Designing a minibinder against a MobV family relaxase

The target is a MobV family relaxase from Pandoraea nosoerga, possibly a single domain of it.

Target sequence: MYCIAGFEKVKSTLEFSQMANHNFRLHLTKEESKRIDSSRSHLNRILLNPLEVDTKKSGDLNKKIQDYYLKNEVQVKEDSVLAVDMVLTTSPEFFQDGNLKDGATWHKNGRIRPEYQKKIDEWVVTQMDFVKNLFGESAIKMAVLHLDETTPHIHIILTPEQTKVLKYKNQFGNLVKLLPP

Starting binder: MSEIEEILKKLAEEVEKKPPDDELEKLTIPLIIDAAAAMLDELGDSGRVIVRVEVIKVKTGDGERYRLKVEIYR

Predicted complex (target, then binder):
Amino acid sequence: MYCIAGFEKVKSTLEFSQMANHNFRLHLTKEESKRIDSSRSHLNRILLNPLEVDTKKSGDLNKKIQDYYLKNEVQVKEDSVLAVDMVLTTSPEFFQDGNLKDGATWHKNGRIRPEYQKKIDEWVVTQMDFVKNLFGESAIKMAVLHLDETTPHIHIILTPEQTKVLKYKNQFGNLVKLLPP
Amino acid sequence: MSEIEEILKKLAEEVEKKPPDDELEKLTIPLIIDAAAAMLDELGDSGRVIVRVEVIKVKTGDGERYRLKVEIYR
Repeated sequence: MYCIAGFEKVKSTLEFSQMANHNFRLHLTKEESKRIDSSRSHLNRILLNPLEVDTKKSGDLNKKIQDYYLKNEVQVKEDSVLAVDMVLTTSPEFFQDGNLKDGATWHKNGRIRPEYQKKIDEWVVTQMDFVKNLFGESAIKMAVLHLDETTPHIHIILTPEQTKVLKYKNQFGNLVKLLPP
Repeated sequence: MSEIEEILKKLAEEVEKKPPDDELEKLTIPLIIDAAAAMLDELGDSGRVIVRVEVIKVKTGDGERYRLKVEIYR
């Protein structure tokens, strides 16, 4: 049984729009649609949305984050990382009863099975608490739970925050952890 | 010694001290996030890193021990 944490820098407005479209299930490509069970997309949840992003508008996340940078006098350089898209998941076996090759057991008929709802909810709380403790809650500008692919996973959009921004701003230009000695 | 090596050493020490069967994700996820963040900077312009951490049981002459298997993808 294993844990996965993925990080991807968002360096341009185009990349930002592509990431937002994917995370909010907007304008999916044919290749994206192959991995997504659209009959389950209604199960997806917005976990945090402090900037009140309209998730139905593909440009609104970028707009709200840029407005946040302007309001808080955050300097954005030409080569700055605009945000980081973090993905958190675990091995499929964490949400599985029996052999994985026979299909996922945590959902059936487009619904979460009741015996897995509590496990998913507890896992989500645990993940969000870790991210808040590590980066500070104010660094999280969006969090989305996806339940329409093979394994539950969370996308978390990070930006600088005030107490860890000075440490991560030099490293959020390149997302580097140089925490205090 | 690189910052990555220190983070991986801390992960291995935490797993060895505390059996993972009751709170695995609570013990390892913060350290995975720290390791991935450090590795993302070292990867430079690629801008992407994925870290997979698995806790494995190893039987020894003294009984069972826990170790980390860490896989890093670019």

All structures here were computed, and every effect on binding is a prediction drawn from them rather than a measurement.

Round 1 made the replacement D34Q in the binder's second helix, where the aspartate only grazed target L134. Predicted affinity increased, and this design became the baseline, the running best on which further replacements were made. Q34 rested against target L134 and V176. As the pose shifted, binder D22 formed a salt bridge with target K119 and binder R48 met target E8. Glutamine is longer than aspartate and uncharged, which probably suited its hydrophobic neighbors.

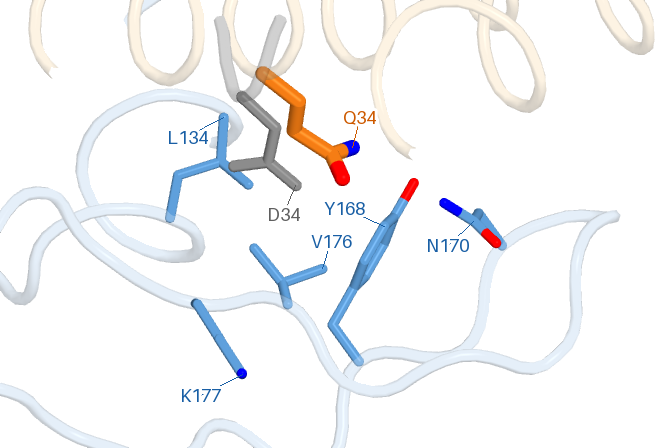
D34Q beside target L134 and V176, with the old side chain gray, the new one orange and target residues blue. Dashes in these pictures mark polar contacts in a single prediction; the description keeps to bonds found in a majority of the models.

Round 2 paired I29T in the second helix with R52H in the binder's first strand. I29 had lain against target C3, Q127 and F130, and R52 against target Y2 and I4. Computed binding went down, so the baseline stood. The model could not place the binder reliably, leaving no contacts to interpret and no way to divide the blame.

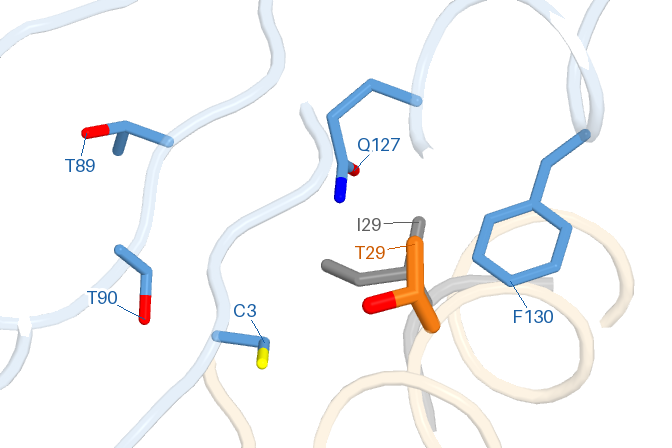
I29T with target C3, Q127 and F130.

Round 3 combined E25M, I33M and L40F in the second helix with V53L in the strand. E25 had touched target F94, I33 a hydrophobic cluster of target F7, M86, L88, L134 and F135, and L40 target F7 and K9. V53 shared a backbone hydrogen bond with target C3. Predicted affinity was about unchanged, and the set was not kept. In a shifted pose, M25 added target M1 and C3, F40 added target E8 and V84, and L53 retained the backbone bond. M33 kept target M86 and L88 and reached F130, but left the rest of the cluster. Gains and losses may have cancelled.

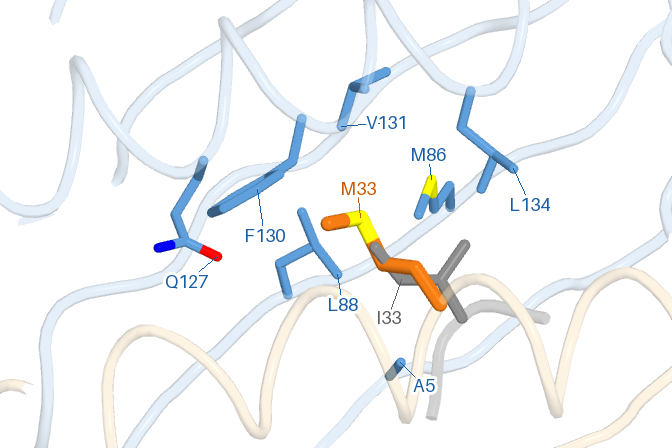
I33M among target M86, L88, F130 and L134.

Round 4 introduced E14Q in the first helix, E25K in the second, and R48D and R52K in the strand. E14 had contacted target Q171, E25 target F94, R48 target E8, and R52 target Y2 and I4. The result was a large predicted loss, and all were discarded. No trustworthy pose emerged. R48D may have set an acid against target E8, and E25K also reversed a charge, but neither was tested separately.

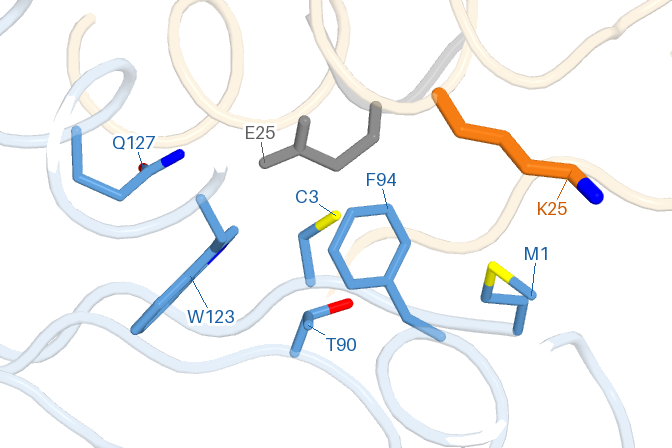
E25K near target M1, T90, F94 and W123.

Round 5 tried I29S alone, removing the isoleucine that sat against target C3, Q127 and F130. The calculation favored it, and it joined the baseline. S29 made a hydrogen bond to target Q127 while still touching F130. Binder I32 gained contact with target I4 and binder A37 with target F135, although binder I33 lost target F7. A small polar side chain apparently satisfied the glutamine and let the helix settle differently. Threonine also has a hydroxyl, so the loss in round 2 may have come from its extra methyl group or from R52H.

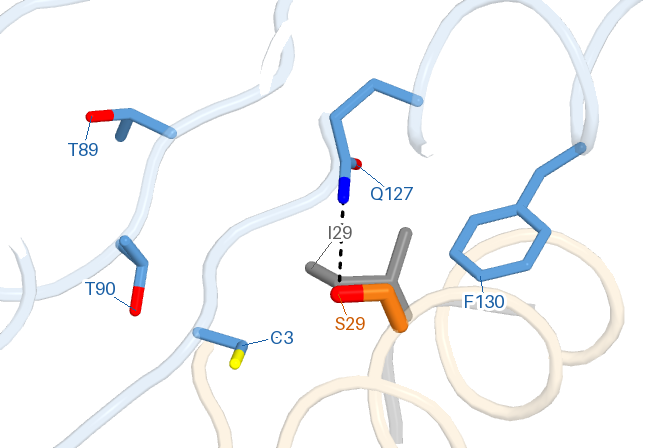
I29S with target C3, Q127 and F130.

In round 6 the replacements were L40N, taking away a leucine that leaned on target F7 and K9, and E54R, at a strand position lying against target Y2. This design was inferior by the score and was dropped. N40 kept both neighbors and added a backbone hydrogen bond to target K9, while R54 still touched target Y2, so the contacts did not explain the decline. A polar amide may cover target F7 less well than leucine or phenylalanine, though the charge reversal at binder position 54 could also have mattered.

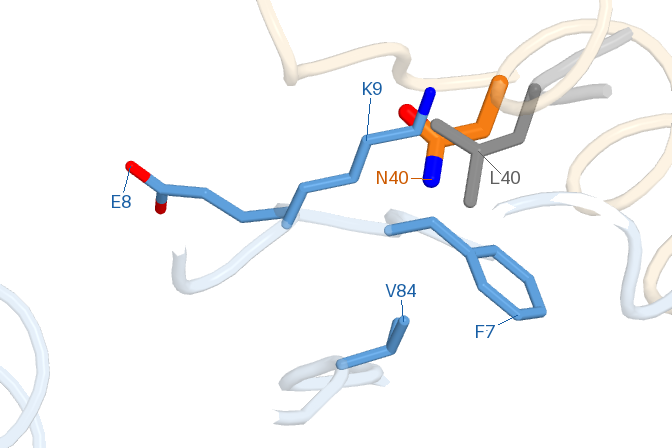
L40N beside target F7, E8, K9 and V84.

Round 7 changed the second helix with P30N and A36G. P30 had rested on target F130, and A36 on target A5 and F7. There was a predicted gain, and both were carried forward. N30 stayed on target F130, whereas G36 only brushed target F7. Binder E25 now reached target M1 and T90 and hydrogen-bonded to W123, while binder S29 lost target F130 and binder I33 lost target L134. Replacing a proline can relax a helix, and removing a methyl group can make room, so either might have reseated it.

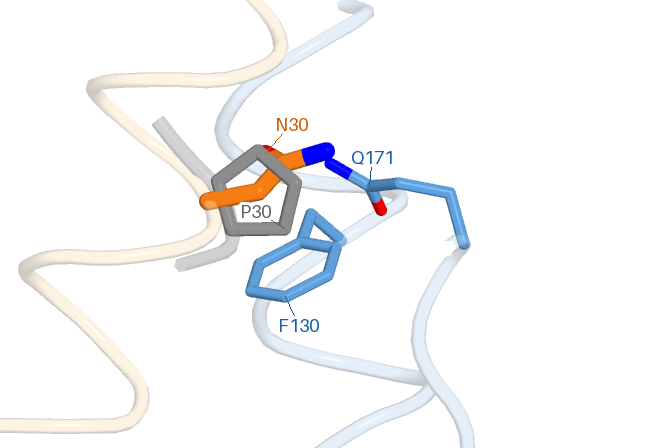
P30N with target F130 and Q171.

Round 8 placed R48Q and E54Y in the strand. R48 had been in slight contact with target F7 and E8, and E54 lay on target Y2. Computed binding fell sharply, and the baseline was retained. Q48 made a backbone hydrogen bond to target K9, and Y54 lay on target I4. The strand had slipped by two residues: binder V49 now paired with target K9 instead of F7, and binder V51 with target F7 instead of A5. The bonds from binder G47 to target K9 and binder E25 to target W123 disappeared. This change of register, meaning which residues face each other, probably outweighed the new contacts.

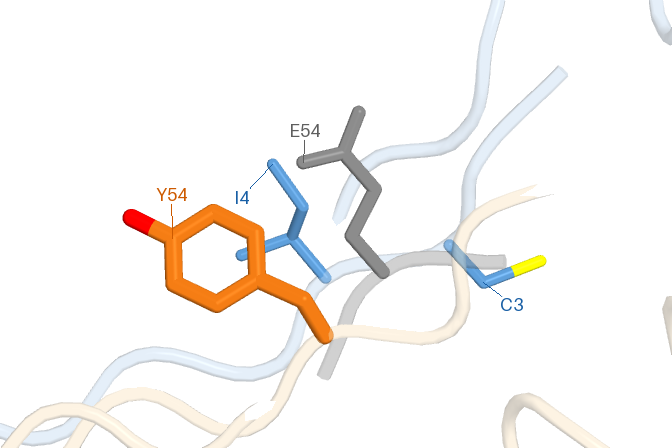
E54Y near target C3 and I4, with the old binder laid onto the new pose.

Round 9 combined S29A with R52L, E54V and V55L in the strand. S29 had hydrogen-bonded to target Q127, R52 touched target Y2 and I4, E54 touched target Y2, and V55 paired through its backbone with target M1. The calculation strongly disfavored the set, and it was abandoned. A29 touched target C3 but had no hydroxyl for Q127. L52 and L55 kept the old contacts, while V54 barely reached target M1 and Y2. The pose moved, and binder E25 lost a hydrogen bond to target T90. The missing polar bonds were a plausible cause, though the more hydrophobic strand may have contributed.

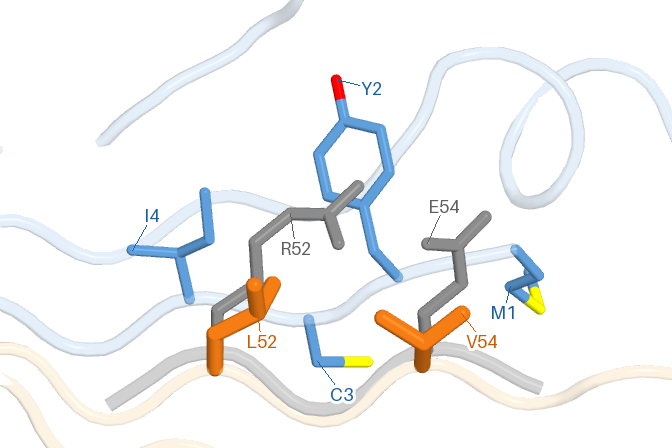
R52L and E54V opposite target M1, Y2, C3 and I4.

Round 10 made T28V and I32V in the second helix, where T28 touched target C3 and I32 lay across target C3, I4 and A5. The design was superior by the score and became the baseline. Both valines kept those partners, binder S29 gained target C3, and binder I50 lost target G6. With so little change in contacts the cause was uncertain, but compact nonpolar side chains may have fitted this face of the target strand more snugly.

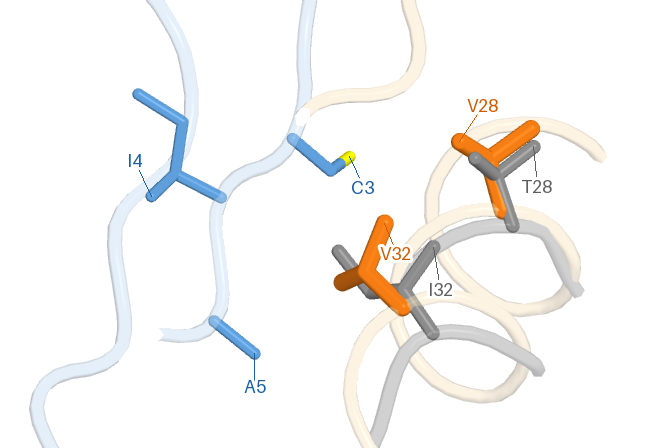
I32V and T28V against target C3, I4 and A5.

Round 11 brought D21E and E25N to the second helix, G47D to the following loop, and V51A to the strand. D21 had no lasting target contact. E25 touched target M1, C3, T90 and F94, with hydrogen bonds to T90 and W123. G47 and V51 paired through their backbones with target K9 and A5, respectively. Predicted affinity rose, and the whole set was kept. In the shifted pose E21 reached target F94, while N25 retained target M1, F94 and the T90 bond. D47 and A51 preserved the backbone pairing, and D47 added a salt bridge with target K11. Binder S29 regained target F130, and binder I33 met target M86. The new charge pair plausibly helped, but its share was not isolated.

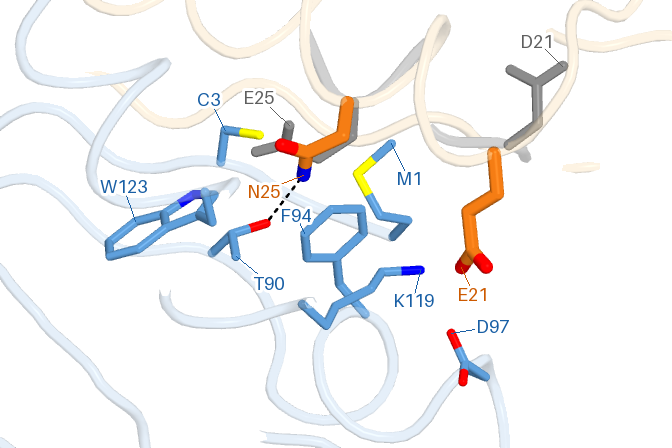
E25N and D21E near target M1, T90, F94 and W123.

Round 12 tested K26L in the second helix with R48A, V53A and E54H in the strand. K26 had lain along target T126 and F130, R48 touched target E8, V53 paired with target C3, and E54 touched target Y2. Predicted affinity decreased, and none was adopted. The new strand residues kept those contacts, but L26 only skimmed target T126 and Q127. Binder R52 lost target Y2, and binder D22 came close to the like-charged target E122. That repulsion and the thinner coverage of target F130 may both have been costly.

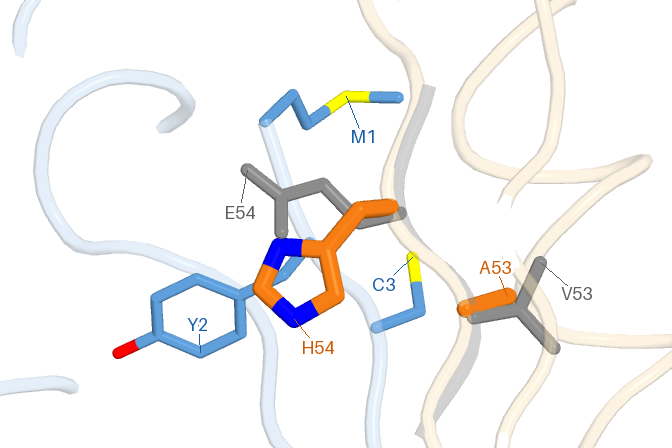
V53A and E54H opposite target M1, Y2 and C3.

Round 13 made only E54T, replacing the glutamate next to target Y2. Computed binding stayed about level, and the baseline kept its glutamate. T54 touched target Y2 as well, suggesting that this contact did not need a negative charge. Loss of that charge alone was therefore an unlikely explanation for the earlier declines involving this position.

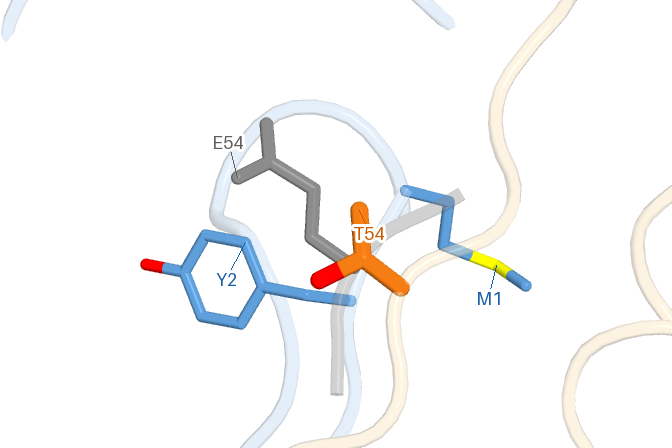
E54T beside target M1 and Y2.

Round 14 combined E3R in the first helix, L31F and D41A in the second, and S46A in the loop. E3 had grazed target Y168, L31 and D41 had no persistent target partner, and S46 made a backbone hydrogen bond to target K9. The combination gave a predicted gain and became the baseline. A41 now touched target V176 and A46 kept the backbone bond, while R3 and F31 made no stable contact and binder I33 lost target M86. Exchanging an acid for a methyl group beside a valine may have helped, as may alanine's preference for helices, but no replacement could be credited alone.

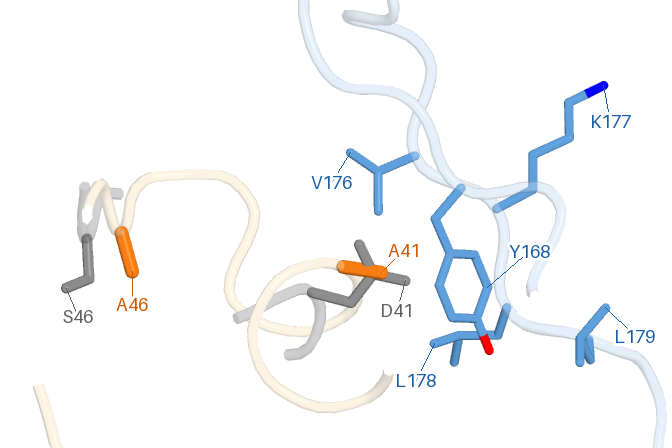
D41A and S46A near target Y168, V176, K177 and L178.

Round 15 tried E42N in the second helix, where the glutamate made marginal contact with target V176. The calculation was essentially indifferent, and the replacement was not kept. N42 had no regular target partner, consistent with a position at the fringe of the interface.

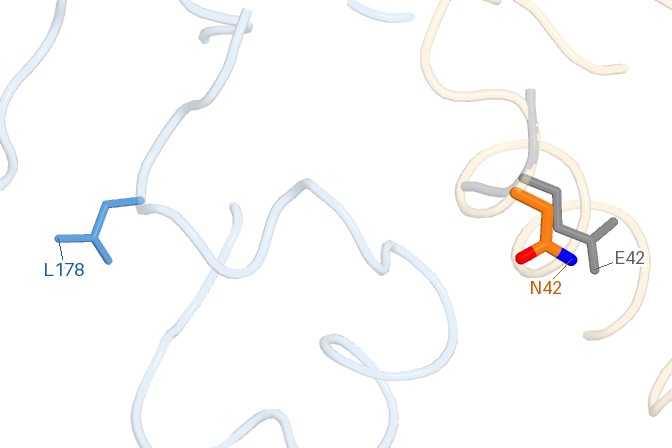
E42N near target L178.

The best design overall came from round 14. It was far superior to the starting binder by the score, and its interface was predicted with confidence.

Final binder: MSRIEEILKKLAEEVEKKPPEDELNKLVSNFVIQAGAAMLAELGDADRVIARVEVIKVKTGDGERYRLKVEIYR

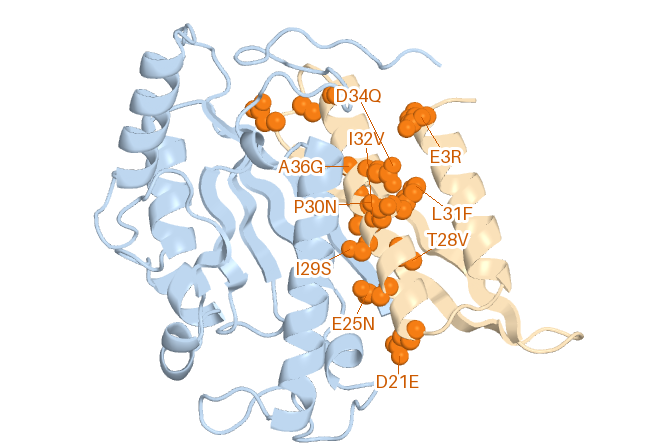
The whole final complex, with the target pale blue, the binder pale orange and side chains that differ from the start shown as orange spheres.

The predictions favored a binder that paired with the target's first strand in one register, with binder D47, V49, A51, V53 and V55 hydrogen-bonded through their backbones to target K9, F7, A5, C3 and M1, respectively. The preferred design also had an acid at binder position 47, facing target K11. It kept binder R48 and R52, since every round that replaced either brought a predicted loss, although neither was changed alone. Binder position 54 accepted glutamate or threonine.

Along the binder's second helix, the predictions favored compact nonpolar residues at 28 and 32 against target C3, hydrophobic ones at 33 and 40 against target L88 and F7, and small ones at 36 and 41. The clearest evidence, from single replacements, supported serine at binder position 29, bonded to target Q127, and glutamine over aspartate at 34, although Q34 was not among the final contacts. The favored combinations also placed binder E21 and N25 by target F94, binder K26 and N30 on target F130, and binder D22 opposite target K119. The features to avoid, inferred from disfavored combinations, were a slipped strand register, a strand stripped of its polar side chains, loss of the bond to target Q127, and acids brought close to target E8 or E122.